The target is a RICIN domain-containing protein from Streptacidiphilus.

Target sequence: MALALFTGTATAAHADERGRMVNLLTGRCLEADRYGGAVRTGGCGMGFDSLRQLWEVRATHRNAAVERIFSSDGGCLESEGYRTVAVVRSCLSDNSLWTQRANGKLMNAATGRCLTTERFGYVFLSDCGDGPVGRQAWRLAGAR

Starting minibinder sequence: MSRERDLDSEDDERDDREMLSHIRELIEELPRALKSADSPEQARRIRRNLFEAIQVFYEIVRSLRQ

The two are predicted to dock like this:
Amino acid sequence: MALALFTGTATAAHADERGRMVNLLTGRCLEADRYGGAVRTGGCGMGFDSLRQLWEVRATHRNAAVERIFSSDGGCLESEGYRTVAVVRSCLSDNSLWTQRANGKLMNAATGRCLTTERFGYVFLSDCGDGPVGRQAWRLAGAR
Amino acid sequence: MSRERDLDSEDDERDDREMLSHIRELIEELPRALKSADSPEQARRIRRNLFEAIQVFYEIVRSLRQ
Repeated sequence: MALALFTGTATAAHADERGRMVNLLTGRCLEADRYGGAVRTGGCGMGFDSLRQLWEVRATHRNAAVERIFSSDGGCLESEGYRTVAVVRSCLSDNSLWTQRANGKLMNAATGRCLTTERFGYVFLSDCGDGPVGRQAWRLAGAR
Repeated sequence: MSRERDLDSEDDERDDREMLSHIRELIEELPRALKSADSPEQARRIRRNLFEAIQVFYEIVRSLRQ
């Protein structure tokens, strides 16, 4: 049990828990679909409803490396099968658990696959070794 | 003839083919997932996802040639 040393309030030490999830290859932002549930990437900060691109990352209380990713418009990012993701309102499933790796890849705990996008905005899960690293690498940019 | 152009074209085409392969698999799988959806909300998510997969598939195919 090496996780609970002097980092008992590690969740409170997160400097930037809310913002846009920017894909490092495309420069586009993770976006919840306006009509419910689907997820895509779009131009960051574009459009009338910027809440669809705002996410809040919350570490679980027992493991700071395992996080849930909440949409500001309600619900959280979950795997849905082995190849897709969705925003699901309950946020109770292991499908909602994510780990960000050192290279920026965002891995879904339930599937072991990484969040992936491409230049036209499709979002899906693929093997974490698949393609250029940036296709699967994300950073949380602070809210504006 | 330029060998650098040939190599660059092969890399671009390989990347595009990889992405088409991923999306083709989704287009084949999502209709089945739609039939077994647990709720109207899940069905809407899957239907929307399928629509977007088809659109992006078409965009990549168009981009591959010219």

Every structure and binding outcome described here is a computational prediction, not a measurement.

The first mutant, Q42M+E59I, alters two residues in binder helix 2: Q42 hydrogen-bonds to target E80, and E59 rests against target F120. It is predicted to impair binding severely relative to the starting design, which remains the template, the best design so far. The mutant cannot be placed reliably on the target, so contacts do not reveal which swap is responsible.

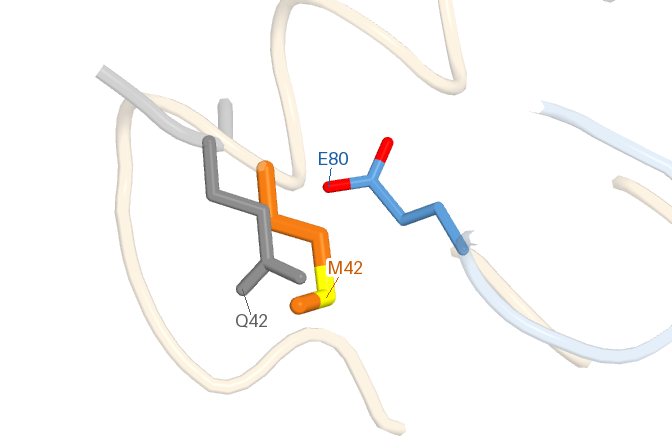
Binder swap Q42M beside target E80, with the old side chain in gray, the new one in orange and the target in blue. In every panel, a dashed line is a polar contact in that particular model; the text goes by what most predictions agree on, which may be fewer bonds.

E29I+R45I replaces two charged binder residues: E29 forms a salt bridge with target R83, while R45 pairs with target E80 and touches G37. The mutant comes out far behind in the prediction. No dependable binding mode emerges, plausibly because isoleucine can maintain neither charge pair.

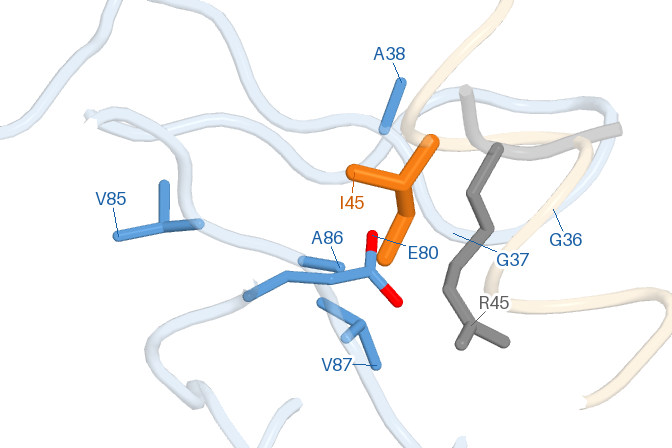
R45I, overlaid on the template's pose, near target G37, E80 and A86.

In E52V+E59K, the outgoing glutamates lie against target Y122 and F120, respectively. This pair is predicted to improve binding and becomes the template. V52 and K59 keep the same partners, binder I23 reaches target Y122, and binder R45 adds target A86 and V88, although binder H22 loses a hydrogen bond to target D130. Valine probably suits an aromatic surface better than a carboxylate does, but either swap could account for the gain.

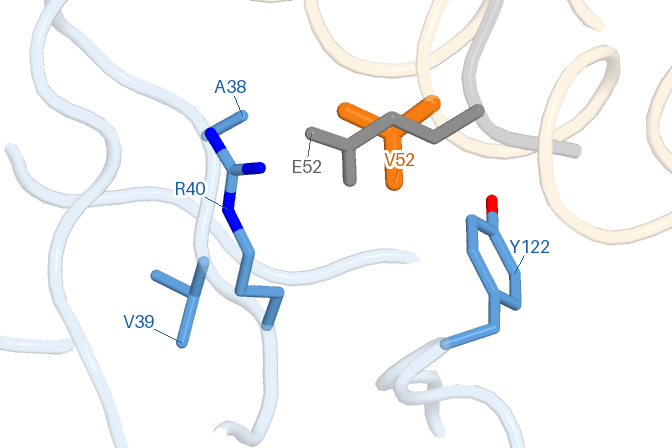
E52V with target A38, V39, R40 and Y122.

D15E+A53E lengthens both an aspartate paired with target R135 and an alanine lying against target Y122. The prediction puts it far behind the template. Its placement is uncertain; a likely reason is that a larger, charged residue at position 53 fits poorly against the ring, though D15E may contribute.

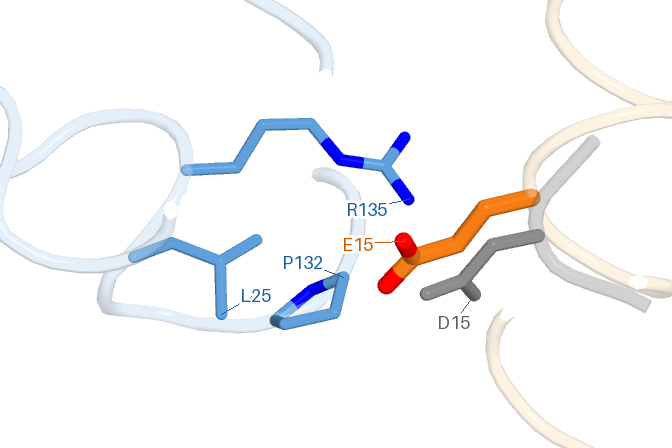
D15E, overlaid on the template's pose, near target L25, P132 and R135.

L26E+I60L changes a leucine touching target R83 and Y122 and an isoleucine touching target F120. It is predicted to impair binding. Both new residues keep those partners, and E26 hydrogen-bonds to Y122, while binder N49 loses its own bond to that tyrosine. The new bond may not repay the cost of partly burying a charge.

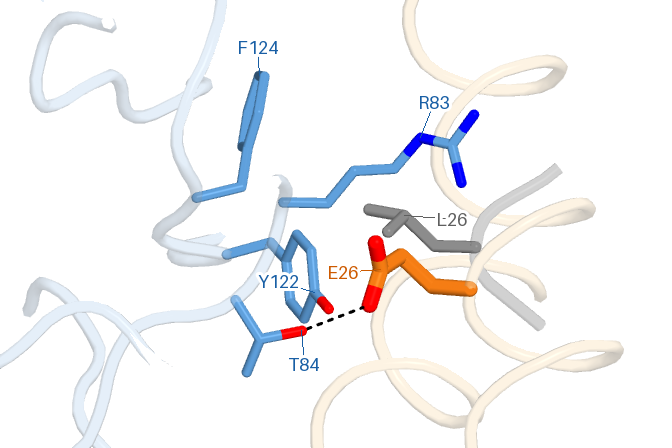
L26E among target R83, T84, Y122 and F124.

Q42A+A53H acts on a glutamine that now only grazes target E80 and on the alanine against target Y122. This mutant falls far behind in the prediction and has no trustworthy docked structure. As with A53E, crowding at Y122 is a reasonable inference, although neither alanine swap is tested alone.

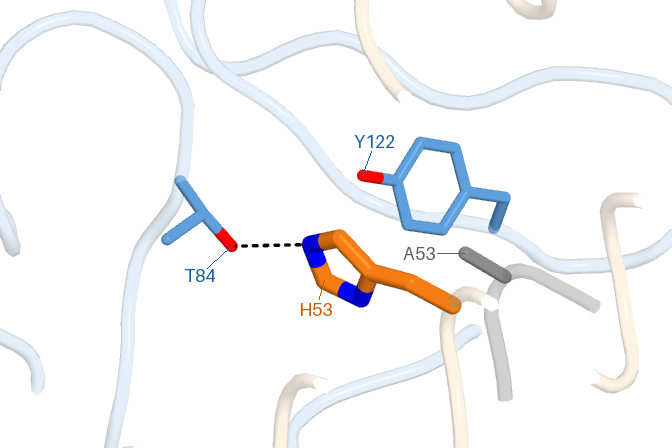
A53H beside target T84 and Y122.

M19E+Q42N changes the same glutamine along with a methionine nestled among target E118, F124 and R135. The swaps are predicted to impair binding greatly. No reliable complex is available to inspect, but M19E would trade a flexible nonpolar side chain for a negative charge near target E118, which is probably unfavorable.

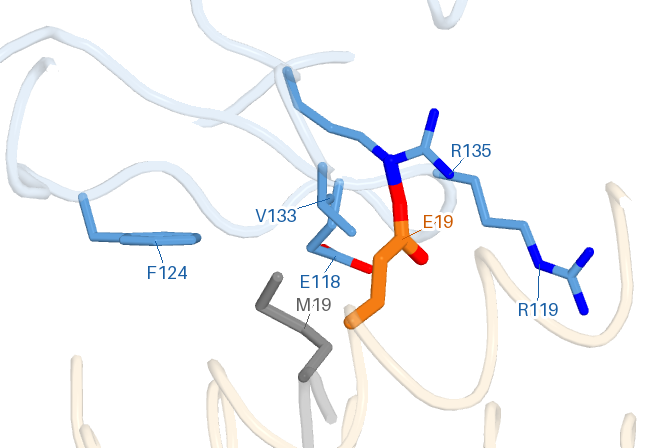
M19E with target E118, R119, F124 and R135.

D12Q+E25Y replaces two acids in binder helix 1, of which D12 brushes target R119 and E25 forms a salt bridge with target R83. The mutant comes out ahead in the prediction, and both swaps enter the template. Q12 now lies against R119 and Y25 against R83, while binder E29 loses its packing there. An aromatic ring offers arginine a broad surface that may outweigh an exposed salt bridge, though the closer contact from Q12 could matter as much.

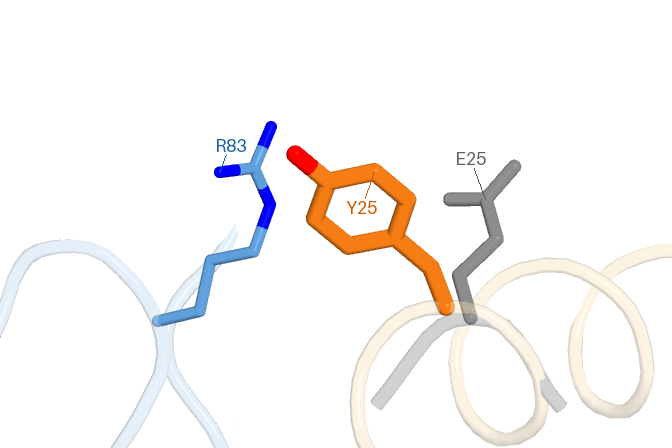
E25Y next to target R83.

In H22D+E29K, the original histidine touches target F124 and, in this template, hydrogen-bonds to target D130; the glutamate only skims target R83. The pair is predicted to impair binding. D22 stays on F124 but bonds to target S126 instead, and K29 meets target Y82. Repulsion may play a part, since the swaps put an acid near D130 and a base near R83.

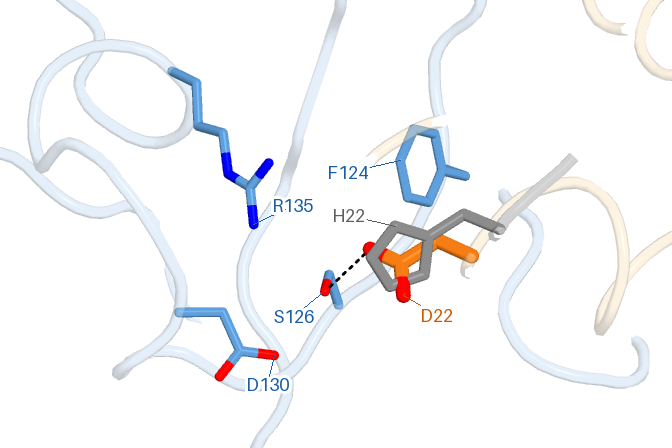
H22D with target F124, S126, D130 and R135.

E18T+A53P alters a glutamate in marginal contact with target R135 and the alanine on target Y122. It comes out far behind in the prediction. T18 has no stable partner, and although P53 still touches Y122, binder M19 loses target R135, binder I23 loses Y122, and binder R48 loses its salt bridge to target D33. Proline probably distorts helix 2, with effects across the interface.

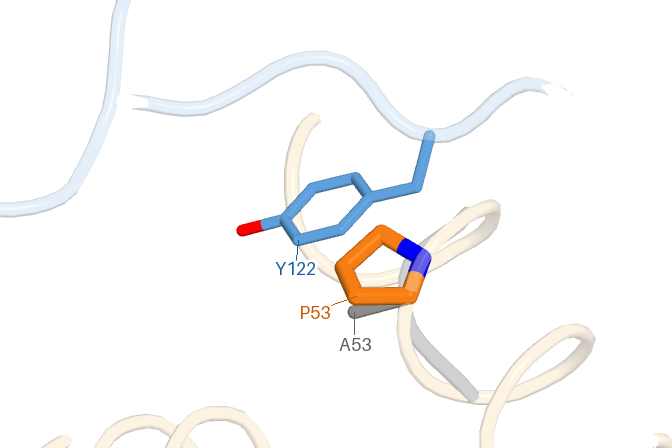
A53P beside target Y122.

I23G+E41P removes an isoleucine resting on target Y122 and a glutamate paired with target R89. A large impairment of binding is predicted. Neither new residue holds a contact with the target, and binder N49 and V52 also lose their interactions with Y122. Glycine and proline both tend to destabilize helices, which may compound the direct losses.

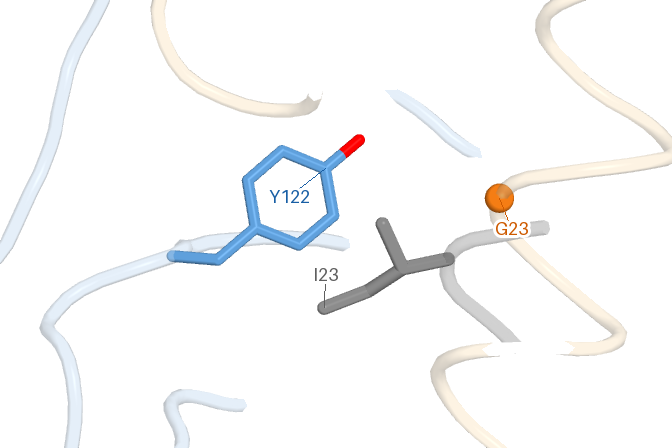
I23G near target Y122.

R48A+S63A trims two binder side chains. R48 pairs with target D33, touches Y35 and sits near the like-charged R40, while S63 hydrogen-bonds to target R119 and touches F120. Predicted binding is essentially unchanged, and the template is kept. A48 contacts target G36 and A63 stays on F120. The lost polar interactions may be worth little, or relief of the repulsion from R40 may offset them.

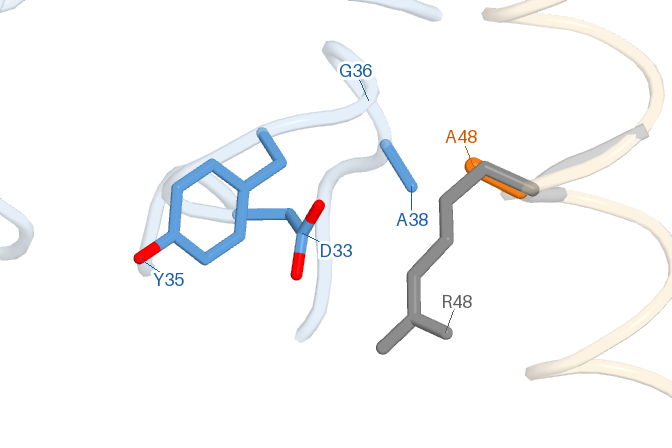
R48A with target D33, Y35, G36 and A38.

L26I+Q55E changes a leucine that now touches target R83, Y122 and F124, together with a glutamine that has no persistent partner. It is predicted to improve binding and is carried forward as the template. I26 keeps those neighbors and adds target T84, whereas E55 only grazes target R40; binder R45 loses target A86. The branching of isoleucine may fit this hollow better, although attraction between E55 and R40 could also help.

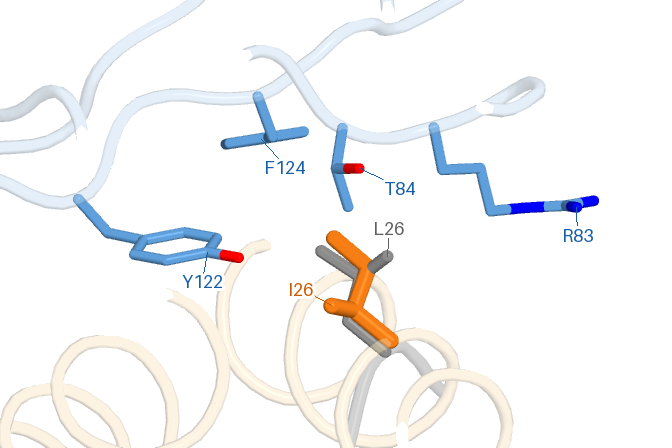
L26I among target R83, T84, Y122 and F124.

E29D+E41S shortens two glutamates, the first currently paired with target R83 and the second just reaching target R89. The mutant comes out level in the prediction and is not adopted. Neither new residue keeps a steady contact, while binder N49 gains a hydrogen bond to the backbone of target V85. These two charge interactions therefore appear dispensable in this template.

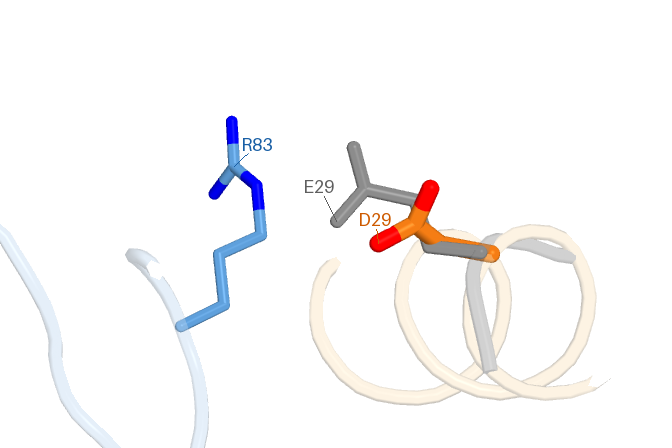
E29D near target R83.

R48L+V52L replaces the arginine that pairs with target D33 and touches Y35 and A38, and the valine lying on target R40 and Y122. Predicted binding is about the same, so the template stands. L48 contacts target D33, G36 and A38, L52 retains only Y122, and binder R45 loses target V88. Together with R48A, this suggests that position 48 does not need a salt bridge.

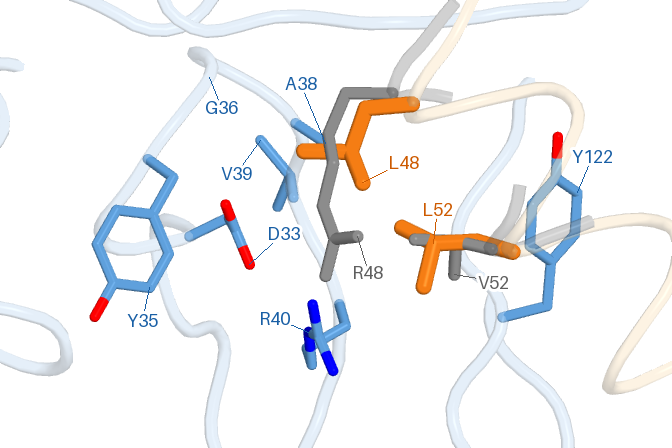
R48L and V52L with target D33, Y35, G36, A38, R40 and Y122.

Y25K+N49A exchanges the tyrosine on target R83 and the asparagine that hydrogen-bonds to target Y122. In the prediction it comes out behind. K25 still touches R83 but brings a like charge close to it, and A49 scarcely reaches target A38 and Y122. Repulsion, the missing hydrogen bond or both could explain the decline.

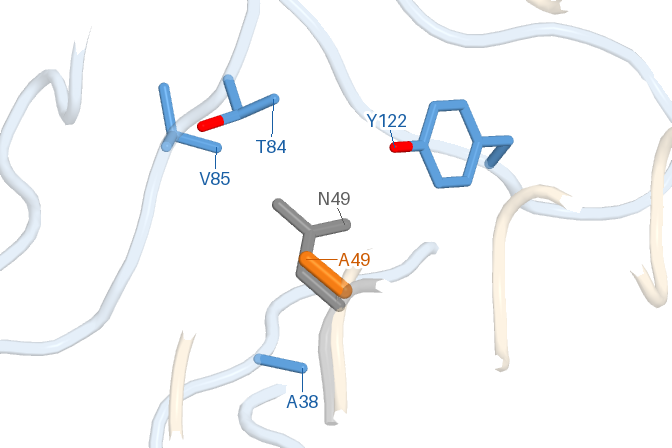
N49A with target A38, T84, V85 and Y122.

D16N+I26L neutralizes an aspartate paired with target R119 and restores leucine where isoleucine touches target R83, T84, Y122 and F124. The combination is predicted to impair binding. N16 only brushes target R119 and F120, L26 lacks the T84 and F124 contacts, and binder S63 loses its hydrogen bond to R119. This fits a preference for isoleucine at 26, but the lost salt bridge is an equally plausible cause.

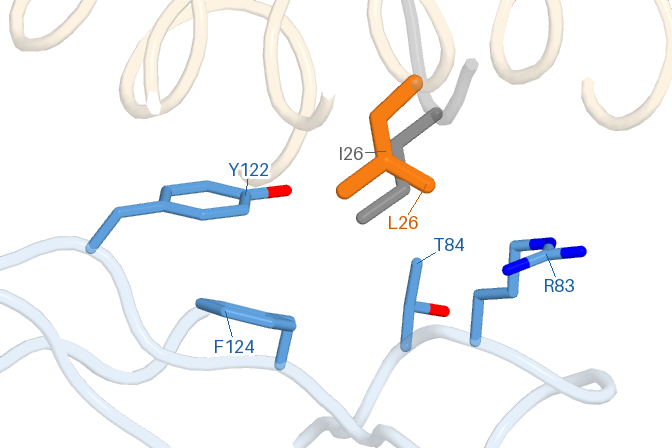
I26L among target R83, T84, Y122 and F124.

In H22E+N49F, the outgoing histidine touches target F124 and bonds to D130, and the asparagine bonds to target Y122. The mutant lands far behind in the prediction. E22 keeps F124 but switches its bond to target S126, while F49 contacts target T84, Y122 and V123 and makes a backbone hydrogen bond with Y122. Binder I26, R45 and V52 lose target T84, V88 and R40, respectively, suggesting that the bulky ring displaces its neighbors. An acid near D130 may again add to the cost.

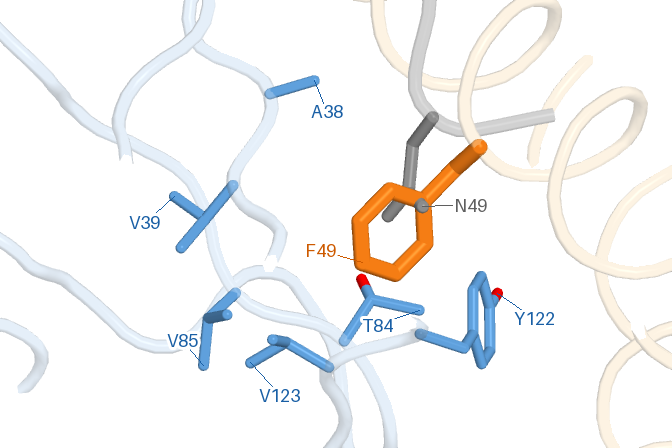
N49F with target A38, T84, V85, Y122 and V123.

R45K+I60T changes the arginine that pairs with target E80 and lies on G37 and V88, and the isoleucine on target F120. It is predicted to impair binding sharply. K45 keeps the salt bridge and G37 but loses V88, and T60 still touches F120. Reduced packing at either site may be responsible, though such modest contact changes do not explain the size of the effect.

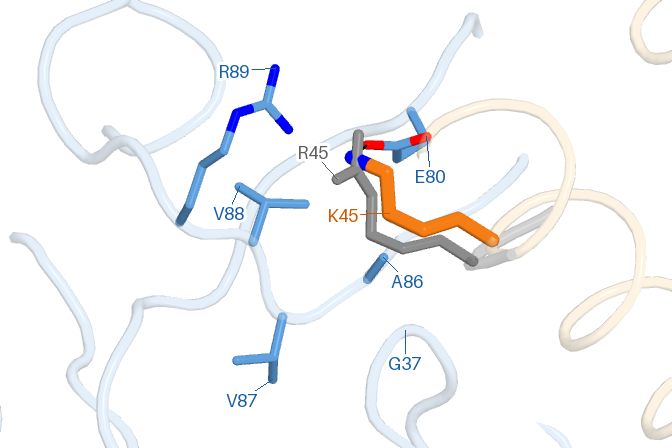
R45K with target G37, E80, A86 and V88.

The best design overall is the template produced by L26I+Q55E. It carries D12Q+E25Y+L26I+E52V+Q55E+E59K and comes out far ahead of the starting design in the prediction.

Final minibinder sequence: MSRERDLDSEDQERDDREMLSHIRYIIEELPRALKSADSPEQARRIRRNLFVAIEVFYKIVRSLRQ

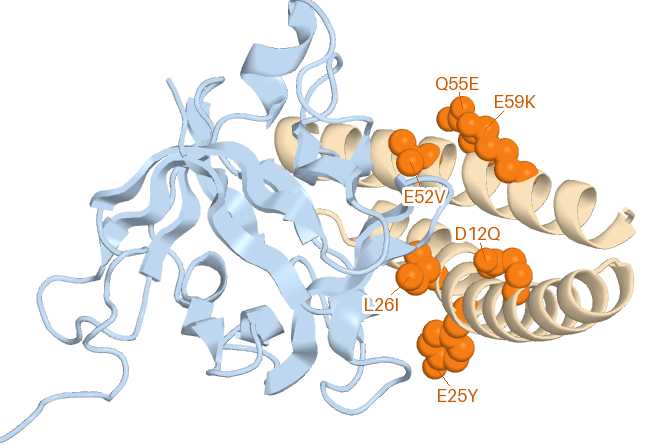
The final complex, with the target in pale blue, the binder in pale orange and side chains that differ from the start as orange spheres.

The predictions favor a binder whose two helices cover the target's aromatic residues F120, Y122 and F124 with mostly nonpolar side chains. Because the swaps come in pairs, preferences at single positions remain inferences. Target Y122 is central, surrounded by binder I23, I26, V56, valine or leucine at 52, a small alanine at 53 and a hydrogen-bonding asparagine at 49. Binder M19 and H22 cover target F124, and binder K59 and I60 lie on target F120. Around this core, the favored design sets Y25 against target R83, Q12 and an acidic D16 against target R119, D15 and E18 against target R135, and R45 against target E80 and V88.

Binder positions 29, 41, 48 and 63 can give up their polar contacts at little predicted cost, at least with some replacements. The predictions argue against acids at binder positions 19, 22 and 26, positive charge beside target R83, larger side chains at 49 or 53, and proline or glycine in the contacting helices. Even conservative swaps at 45 and 60 call for caution, as does any change to Q42, since each appears only in mutants with poorer predicted binding.